The target is a citrus protein of the Bet v I/major latex protein family, or possibly one domain of it. The site spans a strand near its N-terminus, a neighboring helix and the loops around them.

Target sequence: MSLTGQVEAGVEIKAPASTVREYFCSKLHHVSSACPDKVQSVDLLEGEWGKAGSVIFGRYANEGKSDLSCKVIMEEIDYENNKITFKVIEGNLLDQYKSFCCFFQVTPKGEGSFVTWTLKYEKPNENVPEPAAMLQLCVDVTKDVAAKLIPQA

Starting binder, a 69-residue minibinder: SRPIRAFRMDGPPESPEEHARQFARLLAALDEARRSGDTRLAEFFAVLAEATARDPGITVAYRPPRRDQ

Folding the sequences together gives this model.
Amino acid sequence: MSLTGQVEAGVEIKAPASTVREYFCSKLHHVSSACPDKVQSVDLLEGEWGKAGSVIFGRYANEGKSDLSCKVIMEEIDYENNKITFKVIEGNLLDQYKSFCCFFQVTPKGEGSFVTWTLKYEKPNENVPEPAAMLQLCVDVTKDVAAKLIPQA
Amino acid sequence: SRPIRAFRMDGPPESPEEHARQFARLLAALDEARRSGDTRLAEFFAVLAEATARDPGITVAYRPPRRDQ
């Protein structure tokens, strides 16, 4: 008895696609340095950075709320298409959604790149909102990270 | 009330004119959600419209929820 929904946002950034993919694949523990007001920490709980099957724990703030958290499995890394699948297995999102997955993809565009975030989720009923704030958080974090990755003249 | 339709921008805009057209489509989706009384979807489109207005490089897509088999 659930409703499967999907939302997506894309964002143009100036950092090279391979650099961005590597960051989101292997360097997420640095995200709190790029946007400390949005993400306070990202820690490795199991496995290795950059490996499928690894489990990471994030602490974040969103929608005027602090002390939010998520435990996430990096479920799949598709190097051919520069895609990463993150599956939420614990945290505040699962108070509202029966399941929640985040799909990251980056493609080259000129000297920069285009990042898409796709959120797929199961709503227990129609009254659960679409995850606009989480989608925007993904976009905003991507922009903050990209600003740190832009080559200096 | 009427089922809410899918919405999708077709990639990043290549010009200010294309951005303006895509943005107008997003505002129309927001207006439709408001008129249909779907306040939760209207909030989604309003949030993303504000983000897109600030950054023309942002695109948005939405698929209506469906029963998972």

In the starting model, the binder's second strand paired with the target's strand from Thr4 to Glu12, while its second helix lay against the target's helix around Ala132 and Leu135. All structures and binding outcomes here are computer predictions, not measurements. Each round made substitutions in the binder and compared the result with the template, the best design up to that point.

The first round combined H19F and R54D, and the variant was predicted to bind better than the template. The positions lie in the binder's first and second helices, and neither touched the target consistently before or after. The contacts leave the gain unexplained, but both substitutions were carried forward.

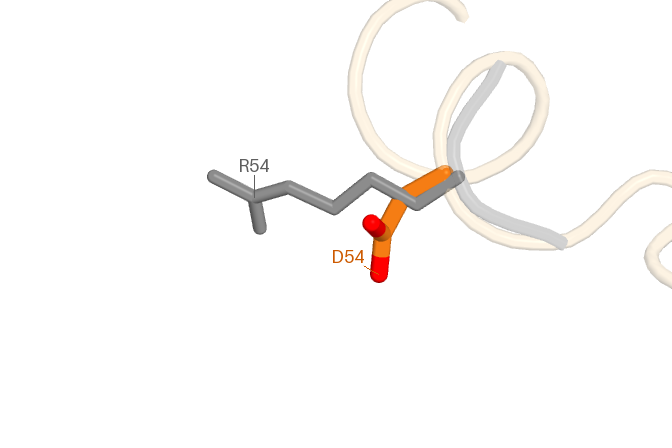
R54D, with no target residue near enough to draw; close-ups show the old side chain in gray, the new one in orange and target residues in blue. The close-ups each come from a single predicted structure, whose polar contacts are dashed; a bond that most other predictions lack is treated as absent in the text.

With F44W, in the second helix, predicted affinity fell sharply. Phe44 had nestled against the target's Val7, Glu130, Ala132 and Leu135, whereas the tryptophan variant could not be placed reliably on the target. The larger ring may not fit this mostly nonpolar patch. Phe44 stayed.

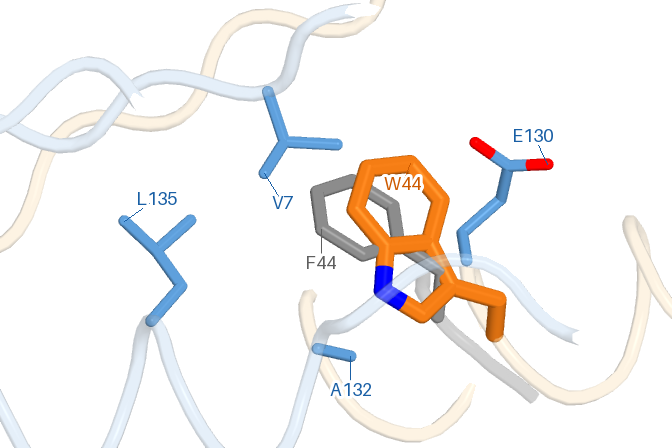
F44W beside the target's Val7, Glu130, Ala132 and Leu135.

What R63Y did was improve predicted binding. On the binder's second strand, Arg63 had hydrogen-bonded to the target's Gln6 through both backbone and side chain. Tyrosine gave up the side-chain bond but kept the backbone pairing and still rested against Gln6. A flat ring that favors strand conformations may suit this spot better than a flexible arginine. Tyr63 joined the template.

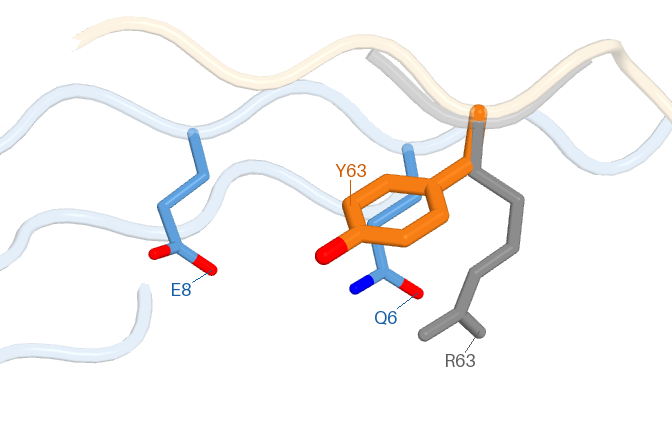
R63Y with the target's Gln6 and Glu8.

The L41I variant was predicted to be a much worse binder. Leu41, in the second helix, only grazed the target's Glu130, yet isoleucine left the complex without a dependable model. So slight a contact hardly explains this; perhaps a side chain that branches next to the backbone disturbed the helix or its packing. Leucine was retained.

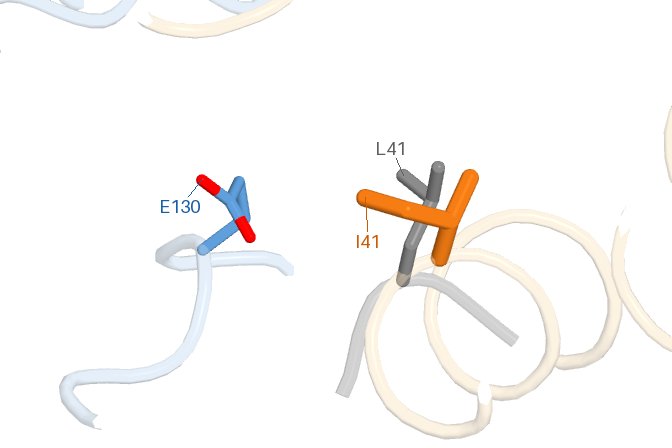
L41I near the target's Glu130.

Next came L48F, also in the second helix, and predicted affinity dropped steeply. Leu48 had touched the target's Ala132, while the phenylalanine reached Leu135 and Gln136 instead. The binder's Tyr63 gained a hydrogen bond to Glu8, but its Phe44 left Glu130, and its Arg40 lost its hold on Asn127 and Pro129 and came near the like-charged Lys123. The ring seems to have shifted the helix unfavorably, and the variant was set aside.

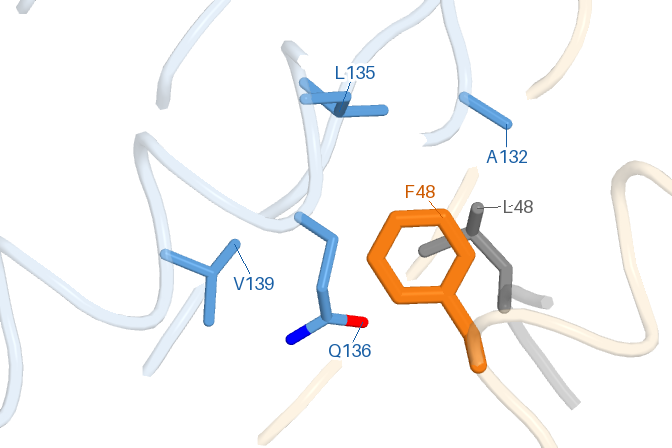
L48F with the target's Ala132, Leu135, Gln136 and Val139.

Together, P3L, L48F and T52V boosted predicted binding. This time Phe48 touched the target's Ala9 and Ala132 as well as Leu135 and Gln136, bridging strand and helix. The binder's positions 3, in a loop, and 52, a helical turn from Phe48, made no lasting target contact before or after. Since L48F alone had fared badly, one or both companions probably helped the ring settle, perhaps by adjusting the binder's own packing. All three entered the template.

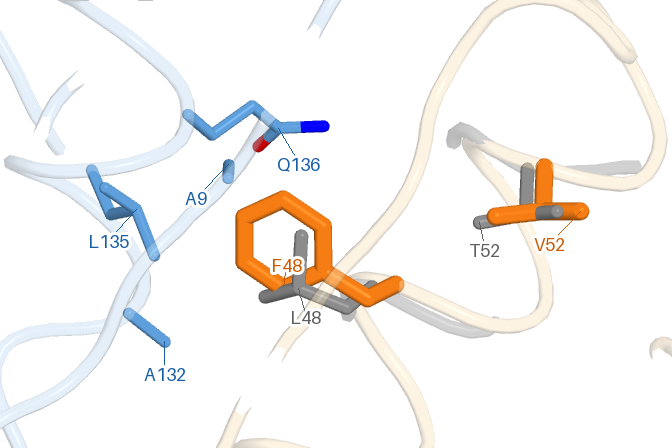
L48F and T52V with the target's Ala9, Ala132, Leu135 and Gln136.

A variant carrying A61M and Y62E was modelled as a far weaker binder than the template. In the second strand, Ala61 had paired its backbone with the target's Glu8, and Tyr62 had leaned on Glu130. No trustworthy arrangement emerged for the variant. Putting a glutamate beside Glu130 could cause repulsion, though the methionine may share the blame. Neither was kept.

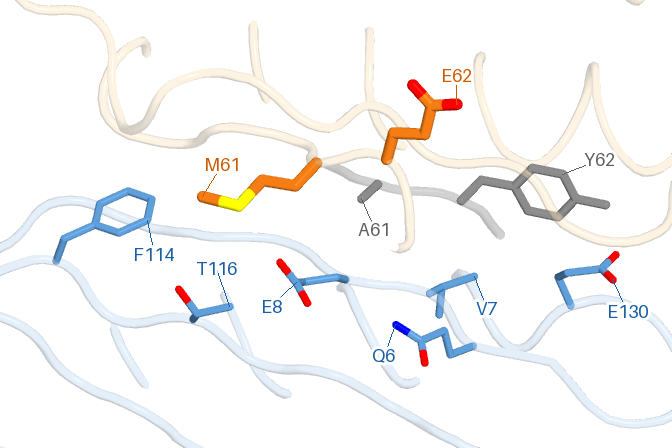
A61M and Y62E with the target's Gln6, Val7, Glu8, Phe114, Thr116 and Glu130.

F44W was then tried on the updated template, and predicted affinity fell heavily. Phe44 had been sitting against the target's Val7, Ala132 and Leu135, and tryptophan again gave no convincing complex. The same result on two templates suggests that space here is limited, so Phe44 remained.

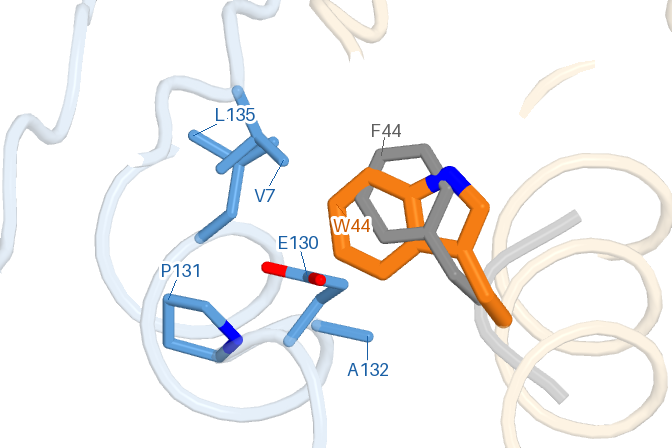
F44W among the target's Val7, Glu130, Pro131, Ala132 and Leu135.

A61T left predicted binding about where it was. Threonine made the same backbone hydrogen bond with the target's Glu8 as alanine had. That bond needs no particular side chain, which probably explains why a small, strand-friendly replacement was tolerated. The template kept Ala61.

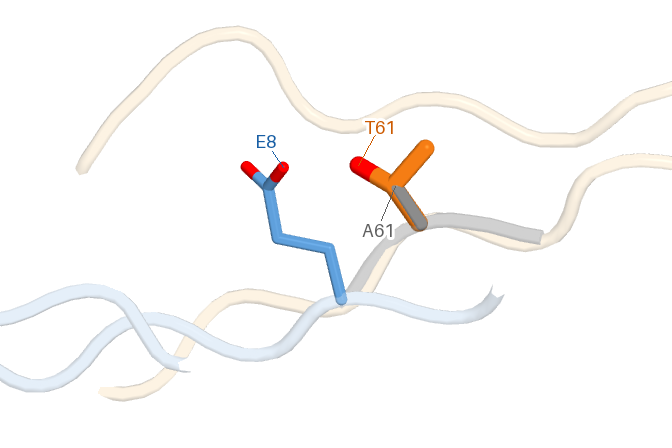
A61T next to the target's Glu8.

With R8Y and D68M, the binder was expected to be much weaker. Arg8, on its first strand, had formed a salt bridge with the target's Glu8, while tyrosine made no persistent contact. In the binder's tail, Met68 kept the backbone bond to the target's Ser2 and added packing against Ser2, Leu3, Thr4 and Glu122. Other contacts shifted too, with the binder's Pro12 leaving Lys109 and Phe114. The lost charge pair is a plausible cause, although this round did not isolate it. Both substitutions were dropped.

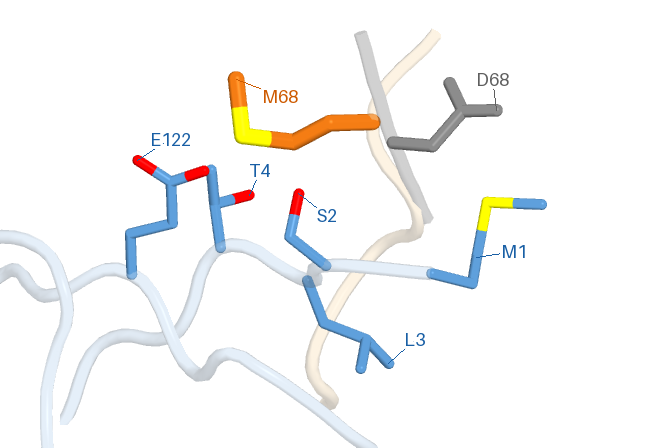
D68M with the target's Met1, Ser2, Leu3, Thr4 and Glu122.

The loop substitution D55P brought a large fall in predicted affinity. The binder's Asp55 had made a salt bridge with the target's Lys143, and the proline variant found no reliable placement. Proline both removes the charge and constrains the backbone, and either could have mattered. Asp55 stayed.

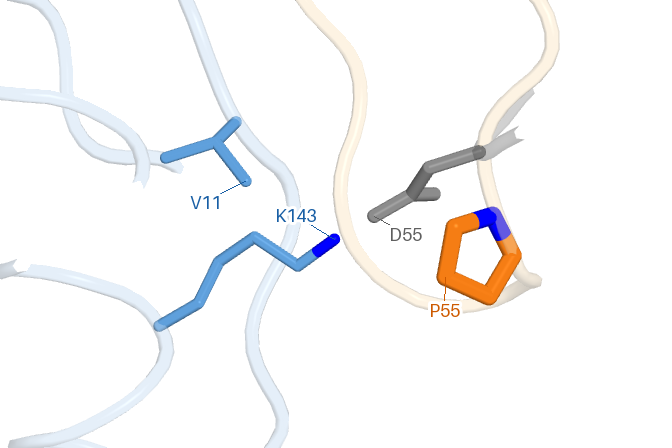
D55P overlaid on the template's pose, with the target's Val11 and Lys143.

Combining V60N, A61K and Y63H greatly reduced predicted binding. All three lie on the binder's second strand, where Val60 had brushed the target's Glu8 and Ala9, and Ala61 and Tyr63 had paired with Glu8 and Gln6. The variant's position on the target was too uncertain to interpret. Asparagine is a poorer strand former than valine, so the pairing may have suffered, but no single substitution can be blamed. None was adopted.

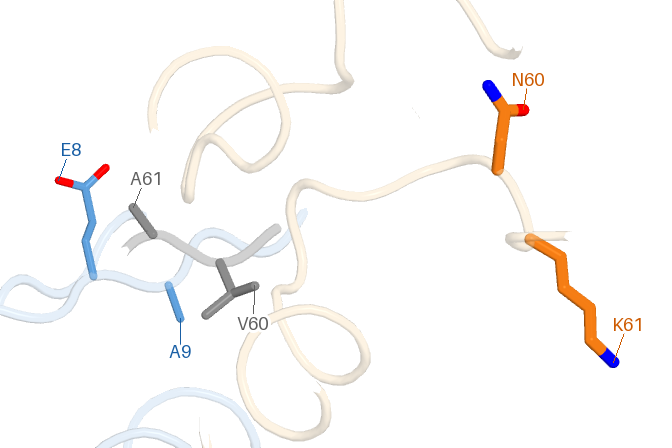
A61K and V60N overlaid on the template's pose, with the target's Glu8 and Ala9.

The variant with F48L, D55E and D68N came out as a far poorer binder in the prediction. Of the target residues Phe48 had covered, leucine reached only Leu135, which the binder's Phe44 no longer touched. Glu55 preserved the salt bridge to the target's Lys143, and Asn68 kept its backbone bond while adding hydrogen bonds to Ser2, Thr4 and Glu122. Thinner hydrophobic packing may have outweighed those additions at the tail. The template was unchanged.

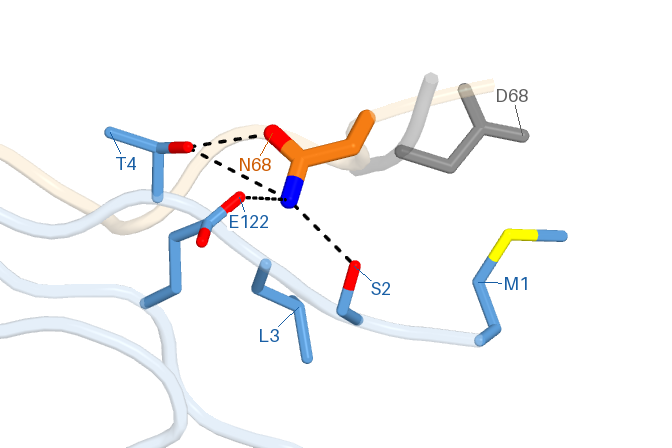
D68N with the target's Met1, Ser2, Leu3, Thr4 and Glu122.

When F48A, T59N and R67L were introduced, predicted affinity declined sharply. Ala48 lost the ring's contacts altogether. On the second strand, Asn59 still paired with the target's Gly10 and touched Phe114, but lacked threonine's side-chain bond to the Gly10 backbone. In the tail, Arg67 had lain against the target's Leu3 and formed a salt bridge with Glu126, whereas leucine merely skimmed Leu3. With losses at every substituted position, the cause could not be narrowed down, and all were discarded.

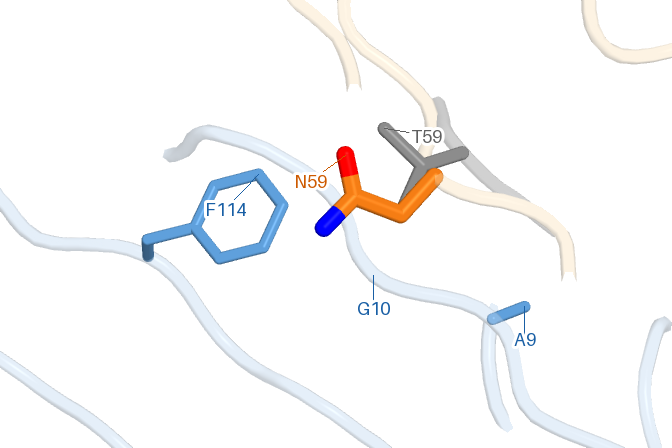
T59N with the target's Ala9, Gly10 and Phe114.

T59S made little difference to predicted binding. Serine kept the backbone pairing with the target's Gly10, while losing the side-chain hydrogen bond and the contact with Phe114. Those extras apparently contributed little, which also hints that losing the same bond was not the main problem in the previous round. Thr59 was retained.

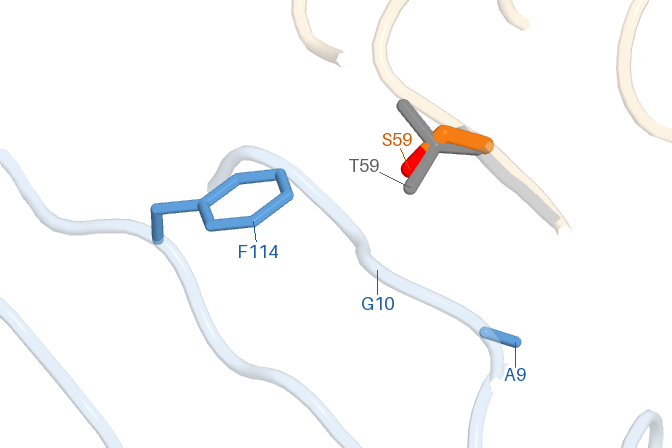
T59S with the target's Ala9, Gly10 and Phe114.

The R8F and V60T variant was predicted to bind much less well than the template. It had no credible bound model to compare with Arg8's salt bridge to the target's Glu8 or Val60's light touch on Glu8 and Ala9. Phenylalanine cannot replace the charge, and threonine adds a hydroxyl where valine may have supported the binder's own packing. Either could be responsible, and neither was kept.

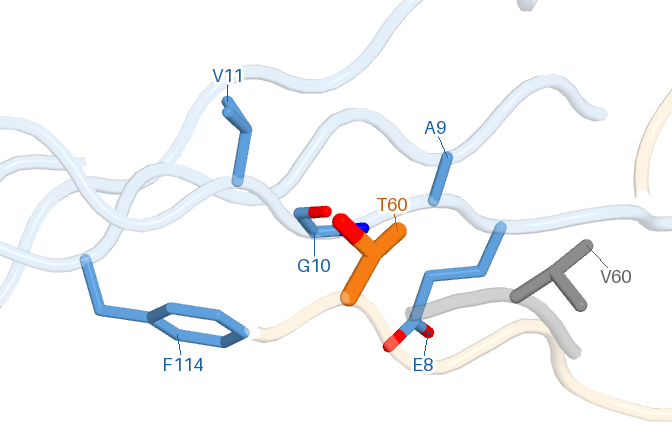
V60T overlaid on the template's pose, with the target's Glu8, Ala9, Gly10, Val11 and Phe114.

Pairing R8F with R67A sent predicted affinity far down. Neither new side chain held a target contact, so the salt bridges to the target's Glu8 and Glu126 disappeared, along with Arg67's packing on Leu3. The binder's Tyr63 picked up contacts with Glu8, but its Pro12 left Lys109 and Phe114, and its Thr59 also left Phe114. Losing both arginines plausibly loosened the interface, and the template stood.

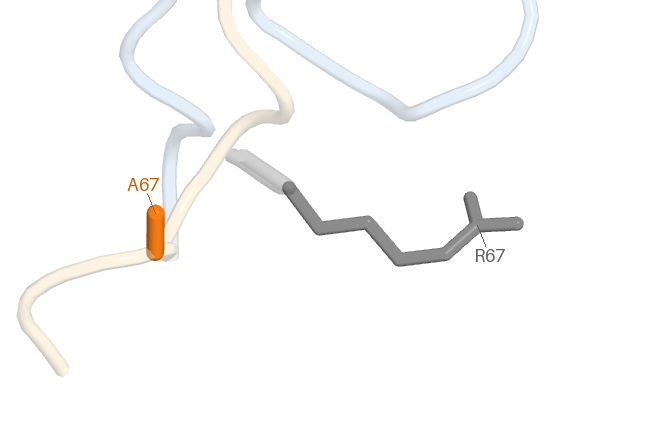
R67A, with the old binder overlaid on the new pose and no target residue near enough to draw.

The best design overall came from the sixth round and carried P3L, H19F, L48F, T52V, R54D and R63Y. It was predicted to bind far better than the starting binder, with a confidently modelled interface.

Final sequence: SRLIRAFRMDGPPESPEEFARQFARLLAALDEARRSGDTRLAEFFAVFAEAVADDPGITVAYYPPRRDQ

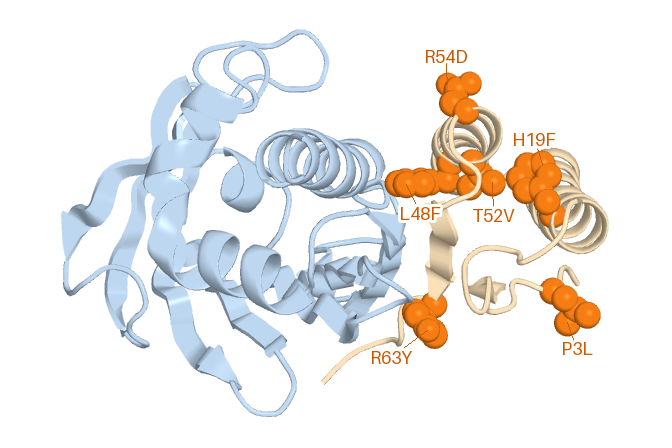
The whole final complex, with the target in pale blue, the binder in pale orange and side chains that differ from the start as orange spheres.

For this target, the predictions favor a binder that pairs a strand with the target's N-terminal stretch, using backbone hydrogen bonds from binder positions 57, 59, 61, 63, 66 and 68. Small side chains suited positions 59 (threonine or serine) and 61 (alanine or threonine), and tyrosine was preferred to arginine at 63. Val60 and Tyr62 look worth keeping, though they were only replaced in combinations.

They also favor a hydrophobic face, with the binder's Phe44, Val47 and Phe48 spanning the target's Val7, Ala9, Ala132, Leu135 and Gln136, and Ile58 against Val11 and Val139. Phe48 was favored only alongside Leu3 and Val52. Around this face, the best model matches charges, setting the binder's Arg8 against Glu8, Asp55 against Lys143 and Arg67 against Glu126. Every variant that removed one of these charges was predicted to be far weaker, although the effect of charge alone was never isolated.

The predictions argue against tryptophan at binder position 44, isoleucine at 41 and proline at 55. They also discourage shrinking Phe48 in the final design, or accepting extra tail contacts at the cost of hydrophobic packing or a salt bridge.